# Mutation steps on a minibinder against a cupin type-2 domain protein

The target was a bacterial cupin type-2 domain-containing protein.

Target sequence: MQTGNLFTGFSTPRKGETFETLLSRRNLVIERIVSSAELSPQKYQQVQDEWIALLKGTAILEVDGKTIELNTGDYLFLPANTPHTVKWTSHGALWLAVHVY

Starting binder sequence: DKAFERAKEFAALYSGDPDIKASLEPLGPDNFRLRFRMEKNGEKYVYQIFVPREKLSSPARAKKIFEKYKKYVDKFIKNVKEIKQ

Predicted structure:
């Protein structure tokens, strides 16, 4: 049995984002992501469905051409092949990402 | 690790195109993450694929899933290359 705490055991990178795999099993991957305010935005598409929750901080995303603001506690479902970009985050923004495929 | 080598071979299909940067990483014991990166007009584009190790357990299984994924990656590449300047 493995236990952990989403709010401890990481540091905010100076630039970009840090990705940590919390669970990787069969068709399921769960990641914790920590974002700096010094992002170089990348326009993602992906084969898997993704559910993301913002656990700490604030963020601005562009999803399928629409601007979406997320505050702490907000979540978002990204169906497969939906274009999305993290345009901006507060420094130390903390994400839980669940990928299903 | 035959599953890892099969994933590497898939990424290598795109190694001849200088516009495409492919990366591969294991995600724990059960999965691989593939990313195909491109730039166009100063913008960065990424296509991401998670692949279960189980789907790469034999040449036949790997061929099946990669034939499917090749269609998605090729479409992504075409779409990025067709973006107007």

All structures and binding effects described here were computed, and none was measured.

Step 1. Binder Arg37, which grazed target Gln42, was changed to Trp, and Phe50, which lay against target Val29, Gln48, His99 and Tyr101, to Met. According to the prediction, the binder held the target less well than the starting design, which remained the baseline. Met50 kept those neighbours and Trp37 hydrogen-bonded to target Gln42, while binder Lys44 lost its bond to target Ser40. The contacts gave no clear explanation.

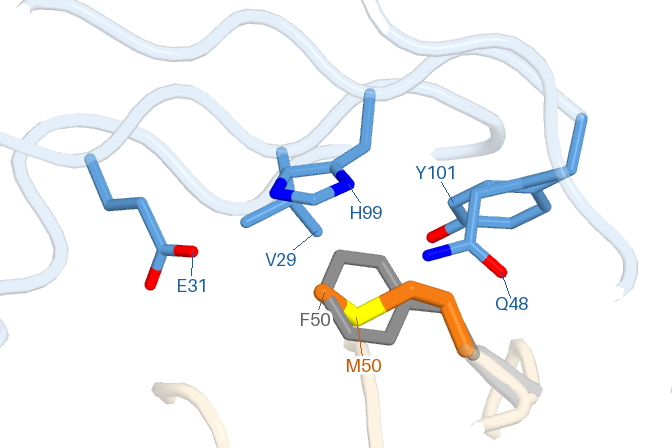
Phe50 to Met, with the old side chain gray, the new one orange, and target Val29, Gln48, His99 and Tyr101 blue. Only one of the repeated predictions is pictured each time, with dashes for its possible hydrogen bonds; the discussion ignores those that don't recur across predictions.

Step 2. The binder mutations were Lys44 to Glu, Val46 to Asn and Tyr69 to Phe. On the target, Lys44 had bonded to Ser40, Val46 had touched Gln42 and Tyr44, and Tyr69 had touched Val47. Predicted recognition was far poorer. Backbone pairing between the two proteins' strands survived, and Glu44 and Asn46 bonded to target Gln42. Placing a polar amide in valine's packed position may have been costly, though that mutation was not isolated.

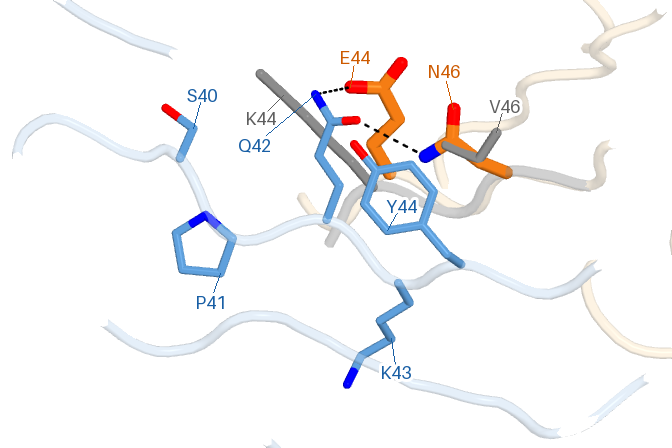
Val46 to Asn and Lys44 to Glu, beside target Ser40 through Tyr44.

Step 3. The binder received Arg33 to Trp, Arg35 to Val and Gln48 to Tyr. Arg33 had formed a salt bridge with target Glu31, Arg35 had brushed target Phe19 and Tyr44, and binder Gln48 had bonded to target Gln46. The changes sharply decreased computed affinity. Trp33 and Tyr48 both reached target His99, and Tyr48 added a bond to target Glu50, but these gains perhaps could not offset losing the salt bridge and the bonds to the target Arg26 backbone.

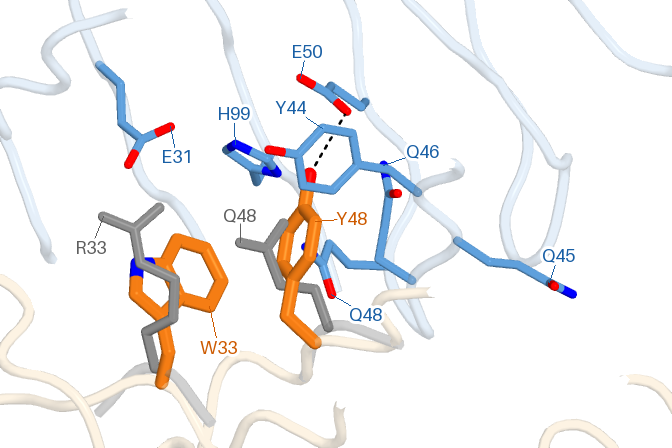
Gln48 to Tyr and Arg33 to Trp, with target Glu31, Gln46, Glu50 and His99.

Step 4. Binder Ala22, without a steady partner, went to Thr, and Phe50, on the patch around target His99, went to Leu. All told, the variant was predicted to bind about as well as the baseline, which stayed. Leu50 reached the same target residues as the ring had, suggesting that this position did not require an aromatic side chain.

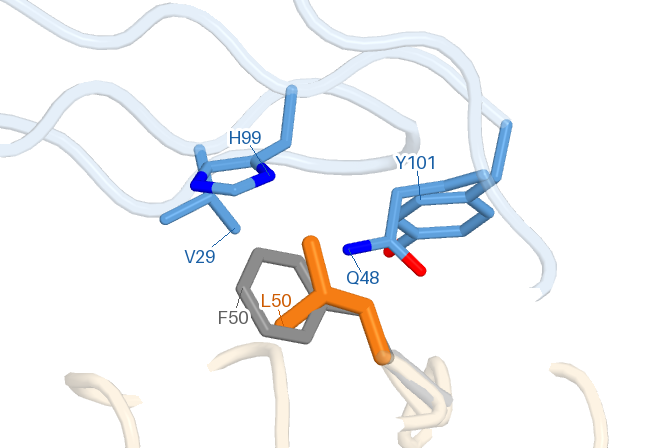
Phe50 to Leu, among target Val29, Gln48, His99 and Tyr101.

Step 5. Asn31 to His was paired with Phe50 to Ile. Binder Asn31 had hydrogen-bonded to target Ser24, Tyr101 and the Arg26 backbone, near the patch under Phe50. The result was predicted to be a better binder and became the baseline. His31 rested against target Ser24, Arg25, Val29 and Tyr101, while Ile50 touched target Gln48 and His99, bonding to the former through its backbone. The pair may have fitted this surface more comfortably, but neither could be credited alone.

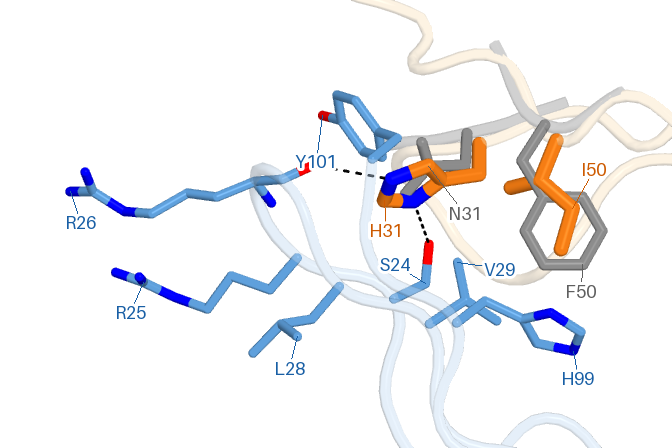
Asn31 to His and Phe50 to Ile, with target Ser24, Val29, His99 and Tyr101.

Step 6. The binder mutations were Gly28 to Ser, Arg33 to Phe and Lys44 to Trp. Gly28 had skimmed target Thr21 and Ser24, Arg33 had paired with target Glu31, and Lys44 had bonded to target Ser40. According to the prediction, the binder became much worse at holding the target. Ser28 met target Thr21, but the aromatics replaced neither polar interaction, and backbone bonds to target Ser24 disappeared. Leaving target Glu31 without its positive partner was again a plausible cost.

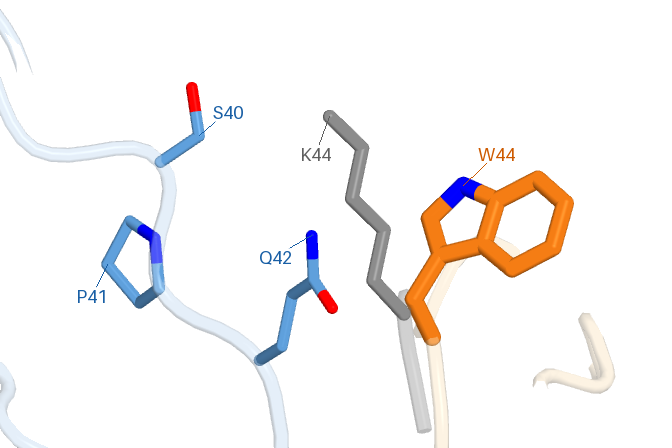
Lys44 to Trp, beside target Ser40, Pro41 and Gln42.

Step 7. Binder Lys44, the partner of target Ser40, went to Pro, and Tyr72, which covered target Val47, went to Leu. Modelled recognition was poorer. Pro44 lost the Ser40 bond but kept backbone pairing with target Lys43, while Leu72 scarcely reached Val47. Uncovering that hydrophobic target residue was a likely cause, although the mutations came together.

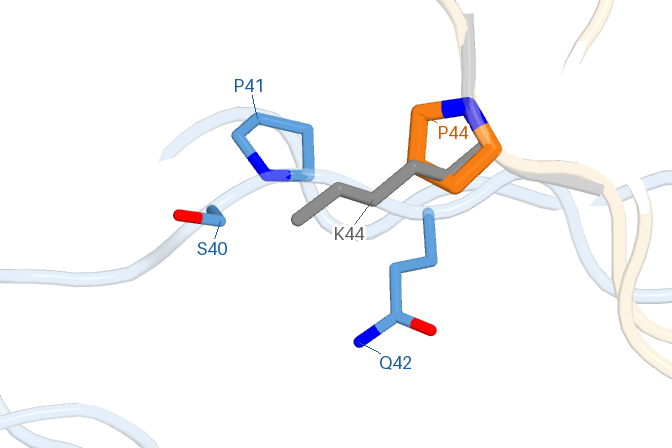
Lys44 to Pro, beside target Ser40, Pro41 and Gln42.

Step 8. Lys44 to Leu was combined with Tyr47 to Trp. Binder Lys44 had contacted target Ser40 and Gln42, and Tyr47 had lain along target Gln45 through Val47 while bonding to Asn81. The changes greatly decreased expected affinity. The binder could not be placed reliably on the target, so no contacts were available to explain why.

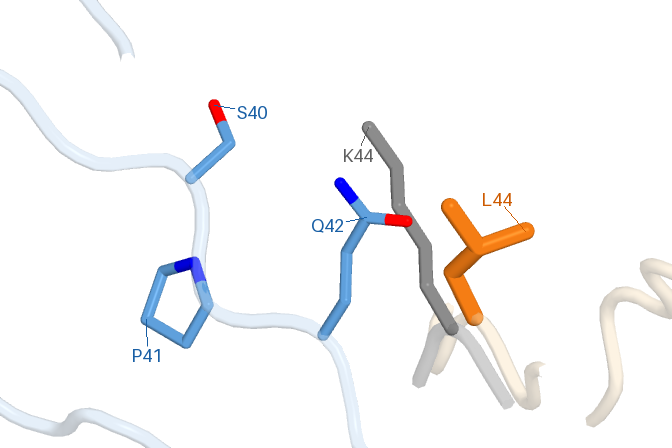
Lys44 to Leu, with target Ser40, Pro41 and Gln42.

Step 9. The same binder residues, with the same initial partners, were changed differently: Lys44 to His and Tyr47 to Gln. All told, the variant was predicted to bind far more weakly. His44 lost target Ser40, and Gln47 bonded to target Gln45 but gave up Gln46, Val47 and Asn81. A flexible amide probably could not replace the broad face of tyrosine.

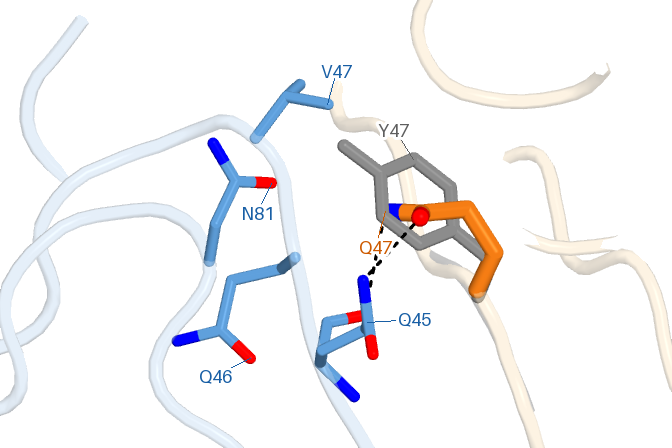
Tyr47 to Gln, with target Gln45, Gln46, Val47 and Asn81.

Step 10. Binder Ile50, against target Gln48 and His99, went to Ala, as did Glu67, which had no lasting target contact. The prediction was a much poorer binder than the baseline. Ala50 touched only target Tyr101, which binder Pro52 no longer reached. Lost hydrophobic bulk at position 50 seemed the likelier cause, though an indirect effect of Ala67 remained possible.

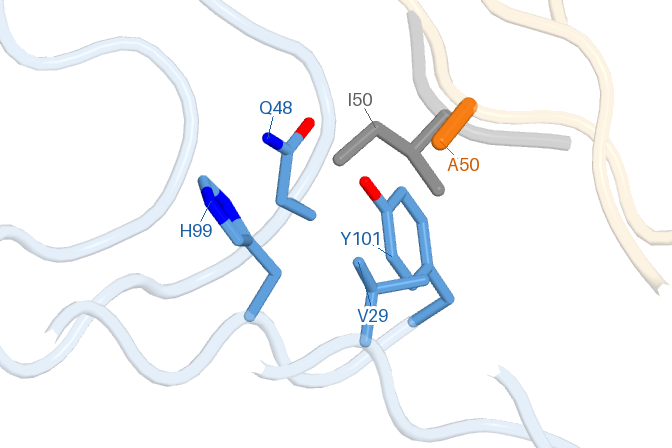
Ile50 to Ala, among target Val29, Gln48, His99 and Tyr101.

Step 11. The binder received Asp30 to Asn, Ile49 to Val and Phe76 to Trp. The old residues had contacted target Ser24, Val47 and, faintly, Gln45, respectively. According to the prediction, the binder held the target better, and it became the baseline. Asn30 added a bond to the target Ser24 backbone, Val49 stayed on target Val47, and Trp76 settled against target Gln45. The new bond and the larger ring's reach may both have helped.

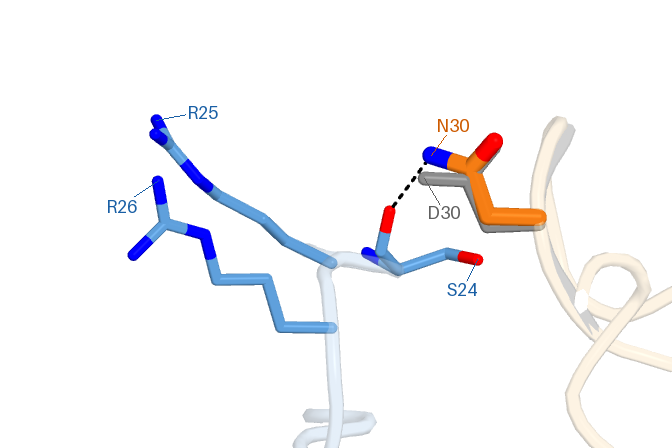
Asp30 to Asn, near target Ser24, Arg25 and Arg26.

Step 12. The binder mutations were Ile20 to Val, Pro29 to Asp and Lys44 to Pro. Ile20 had lacked a steady partner, Pro29 had grazed target Ser24, and Lys44 had bonded to target Ser40. Predicted recognition was essentially intact, and the baseline stayed. Pro44 again dropped the Ser40 bond while preserving backbone pairing. That bond therefore seemed dispensable, pointing to Tyr72 to Leu as the liability in step 7.

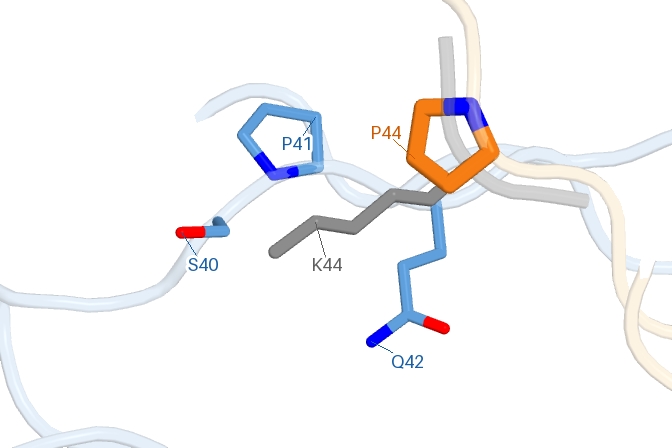
Lys44 to Pro, near target Ser40, Pro41 and Gln42.

Step 13. Binder Asn30, bonded to target Ser24, went back to Asp, and His31, spanning target Ser24 through Arg26, Val29 and Tyr101, went to Ser. The changes left computed affinity about the same and were not kept. Both new residues contacted only target Ser24. Binder Ile50 gained target Val29 and Tyr101, possibly compensating for the missing ring.

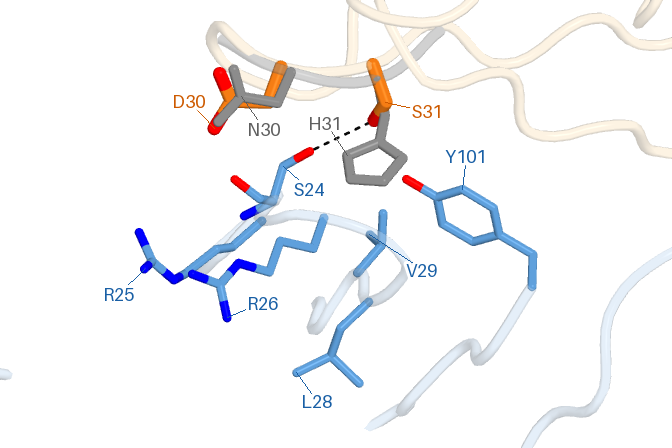
His31 to Ser and Asn30 to Asp, with target Ser24, Arg25, Val29 and Tyr101.

Step 14. The binder received Tyr47 to His, Ile50 to Ser and Trp76 to Thr. Tyr47 and Trp76 had shared target Gln45, and Ile50 had touched target Gln48 and His99. All told, modelled binding was far weaker. No dependable arrangement of the complex emerged, so blaming the lost hydrophobic surface remained a guess.

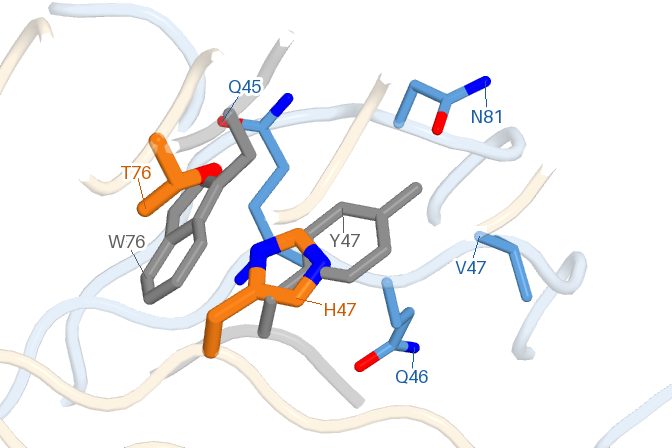
Tyr47 to His and Trp76 to Thr, with target Gln45, Gln46, Val47 and Asn81.

Step 15. The binder mutations were Asn30 to Asp, His31 to Ala and Tyr47 to Ser. Asn30 and His31 had bonded to target Ser24, and Tyr47 had engaged target Gln45, Gln46 and Asn81. This was predicted to be a far poorer binder than the baseline. Asp30 still touched target Ser24, but Ala31 and Ser47 made only marginal contact. Since step 13 had tolerated similar mutations at 30 and 31, the missing tyrosine was the main suspect.

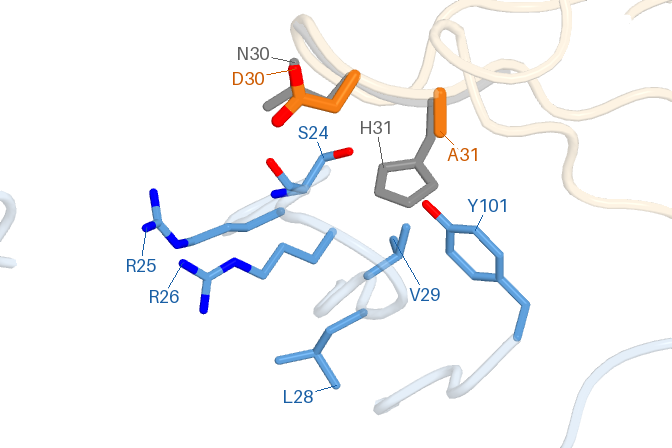
His31 to Ala and Asn30 to Asp, with target Ser24, Arg25, Val29 and Tyr101.

Step 16. Binder Leu24, with no consistent target contact, went to Ile, and Lys44, bonded to target Ser40, went to Pro. According to the prediction, the binder was about as good at holding the target, and the baseline stayed. Pro44 retained target Gln42 and Lys43, and binder Glu43 formed a salt bridge with the latter. Such a bridge, if exposed to water, might add little.

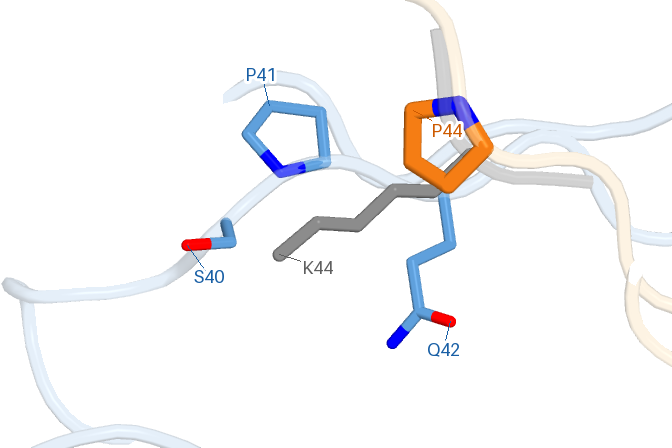
Lys44 to Pro, alongside target Ser40, Pro41 and Gln42.

Step 17. The binder received Gly28 to Met, His31 to Trp and Ile50 to Thr. Gly28 had skimmed target Thr21, His31 had bonded to target Ser24, Arg26 and Tyr101, and Ile50 had touched target Gln48 and His99. Predicted recognition was much poorer. Met28 and Trp31 leaned on target Ser24, but binder Leu27 and Asn30 lost their backbone bonds to it, and Thr50 contacted only target Tyr101. Crowding near the loop and a smaller, polar residue at 50 may both have contributed.

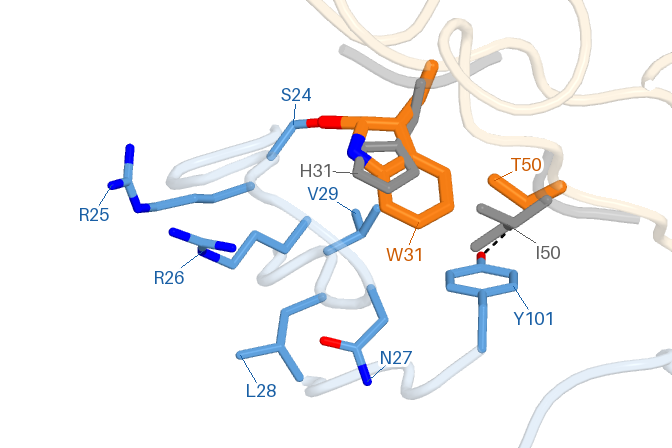
His31 to Trp and Ile50 to Thr, with target Ser24, Asn27, Val29 and Tyr101.

Step 18. The binder mutations were Pro29 to Glu, His31 to Asn and Lys44 to Pro. Pro29 had grazed target Ser24, His31 had bridged target Ser24 and Tyr101, and Lys44 had bonded to target Ser40. The changes did not appreciably alter expected affinity, and the baseline stayed. Asn31 kept the bridge, and binder Ile50 gained target Val29 and Tyr101. Histidine thus appeared replaceable at 31, hinting that Ile50 had mattered in step 5.

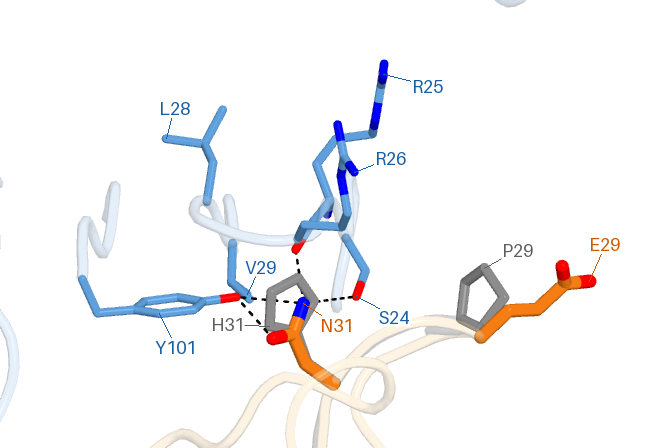
His31 to Asn and Pro29 to Glu, with target Ser24, Arg25, Val29 and Tyr101.

The best design came from step 11 and was predicted to bind better than the start. It carried Asp30 to Asn, Asn31 to His, Ile49 to Val, Phe50 to Ile and Phe76 to Trp.

Final binder sequence: DKAFERAKEFAALYSGDPDIKASLEPLGPNHFRLRFRMEKNGEKYVYQVIVPREKLSSPARAKKIFEKYKKYVDKWIKNVKEIKQ

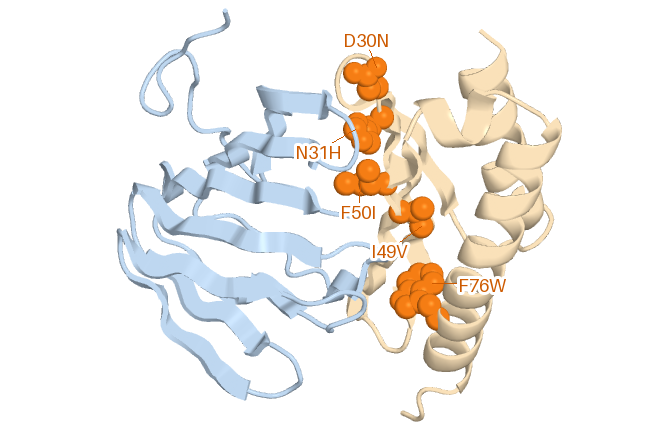
The final complex, with the target pale blue, the binder pale orange and side chains differing from the start as orange spheres.

The predictions favored a binder strand, residues 44 to 48, paired backbone to backbone with target Lys43, Gln45 and Val47. Side-chain preferences were inferred from combined mutations. Along that strand, they pointed to valine at 46 against target Tyr44, tyrosine at 47 reaching target Asn81, and a branched hydrophobic residue such as isoleucine at 50 against target His99. Around it, they favored Arg33 opposite target Glu31, Tyr72 over target Val47 and Trp76 on target Gln45. Near target Ser24, they favored Asn30 and a modestly sized hydrogen-bonding residue at 31, where His, Asn and Ser all served.

Binder position 29 accepted acidic residues, and 44 accepted proline. The predictions argued against replacing Tyr47 or Arg33, shortening Tyr72, making 46 polar, making 50 small or polar, and crowding 28 and 31. Extra contacts elsewhere did not rescue predicted binding in variants with those mutations.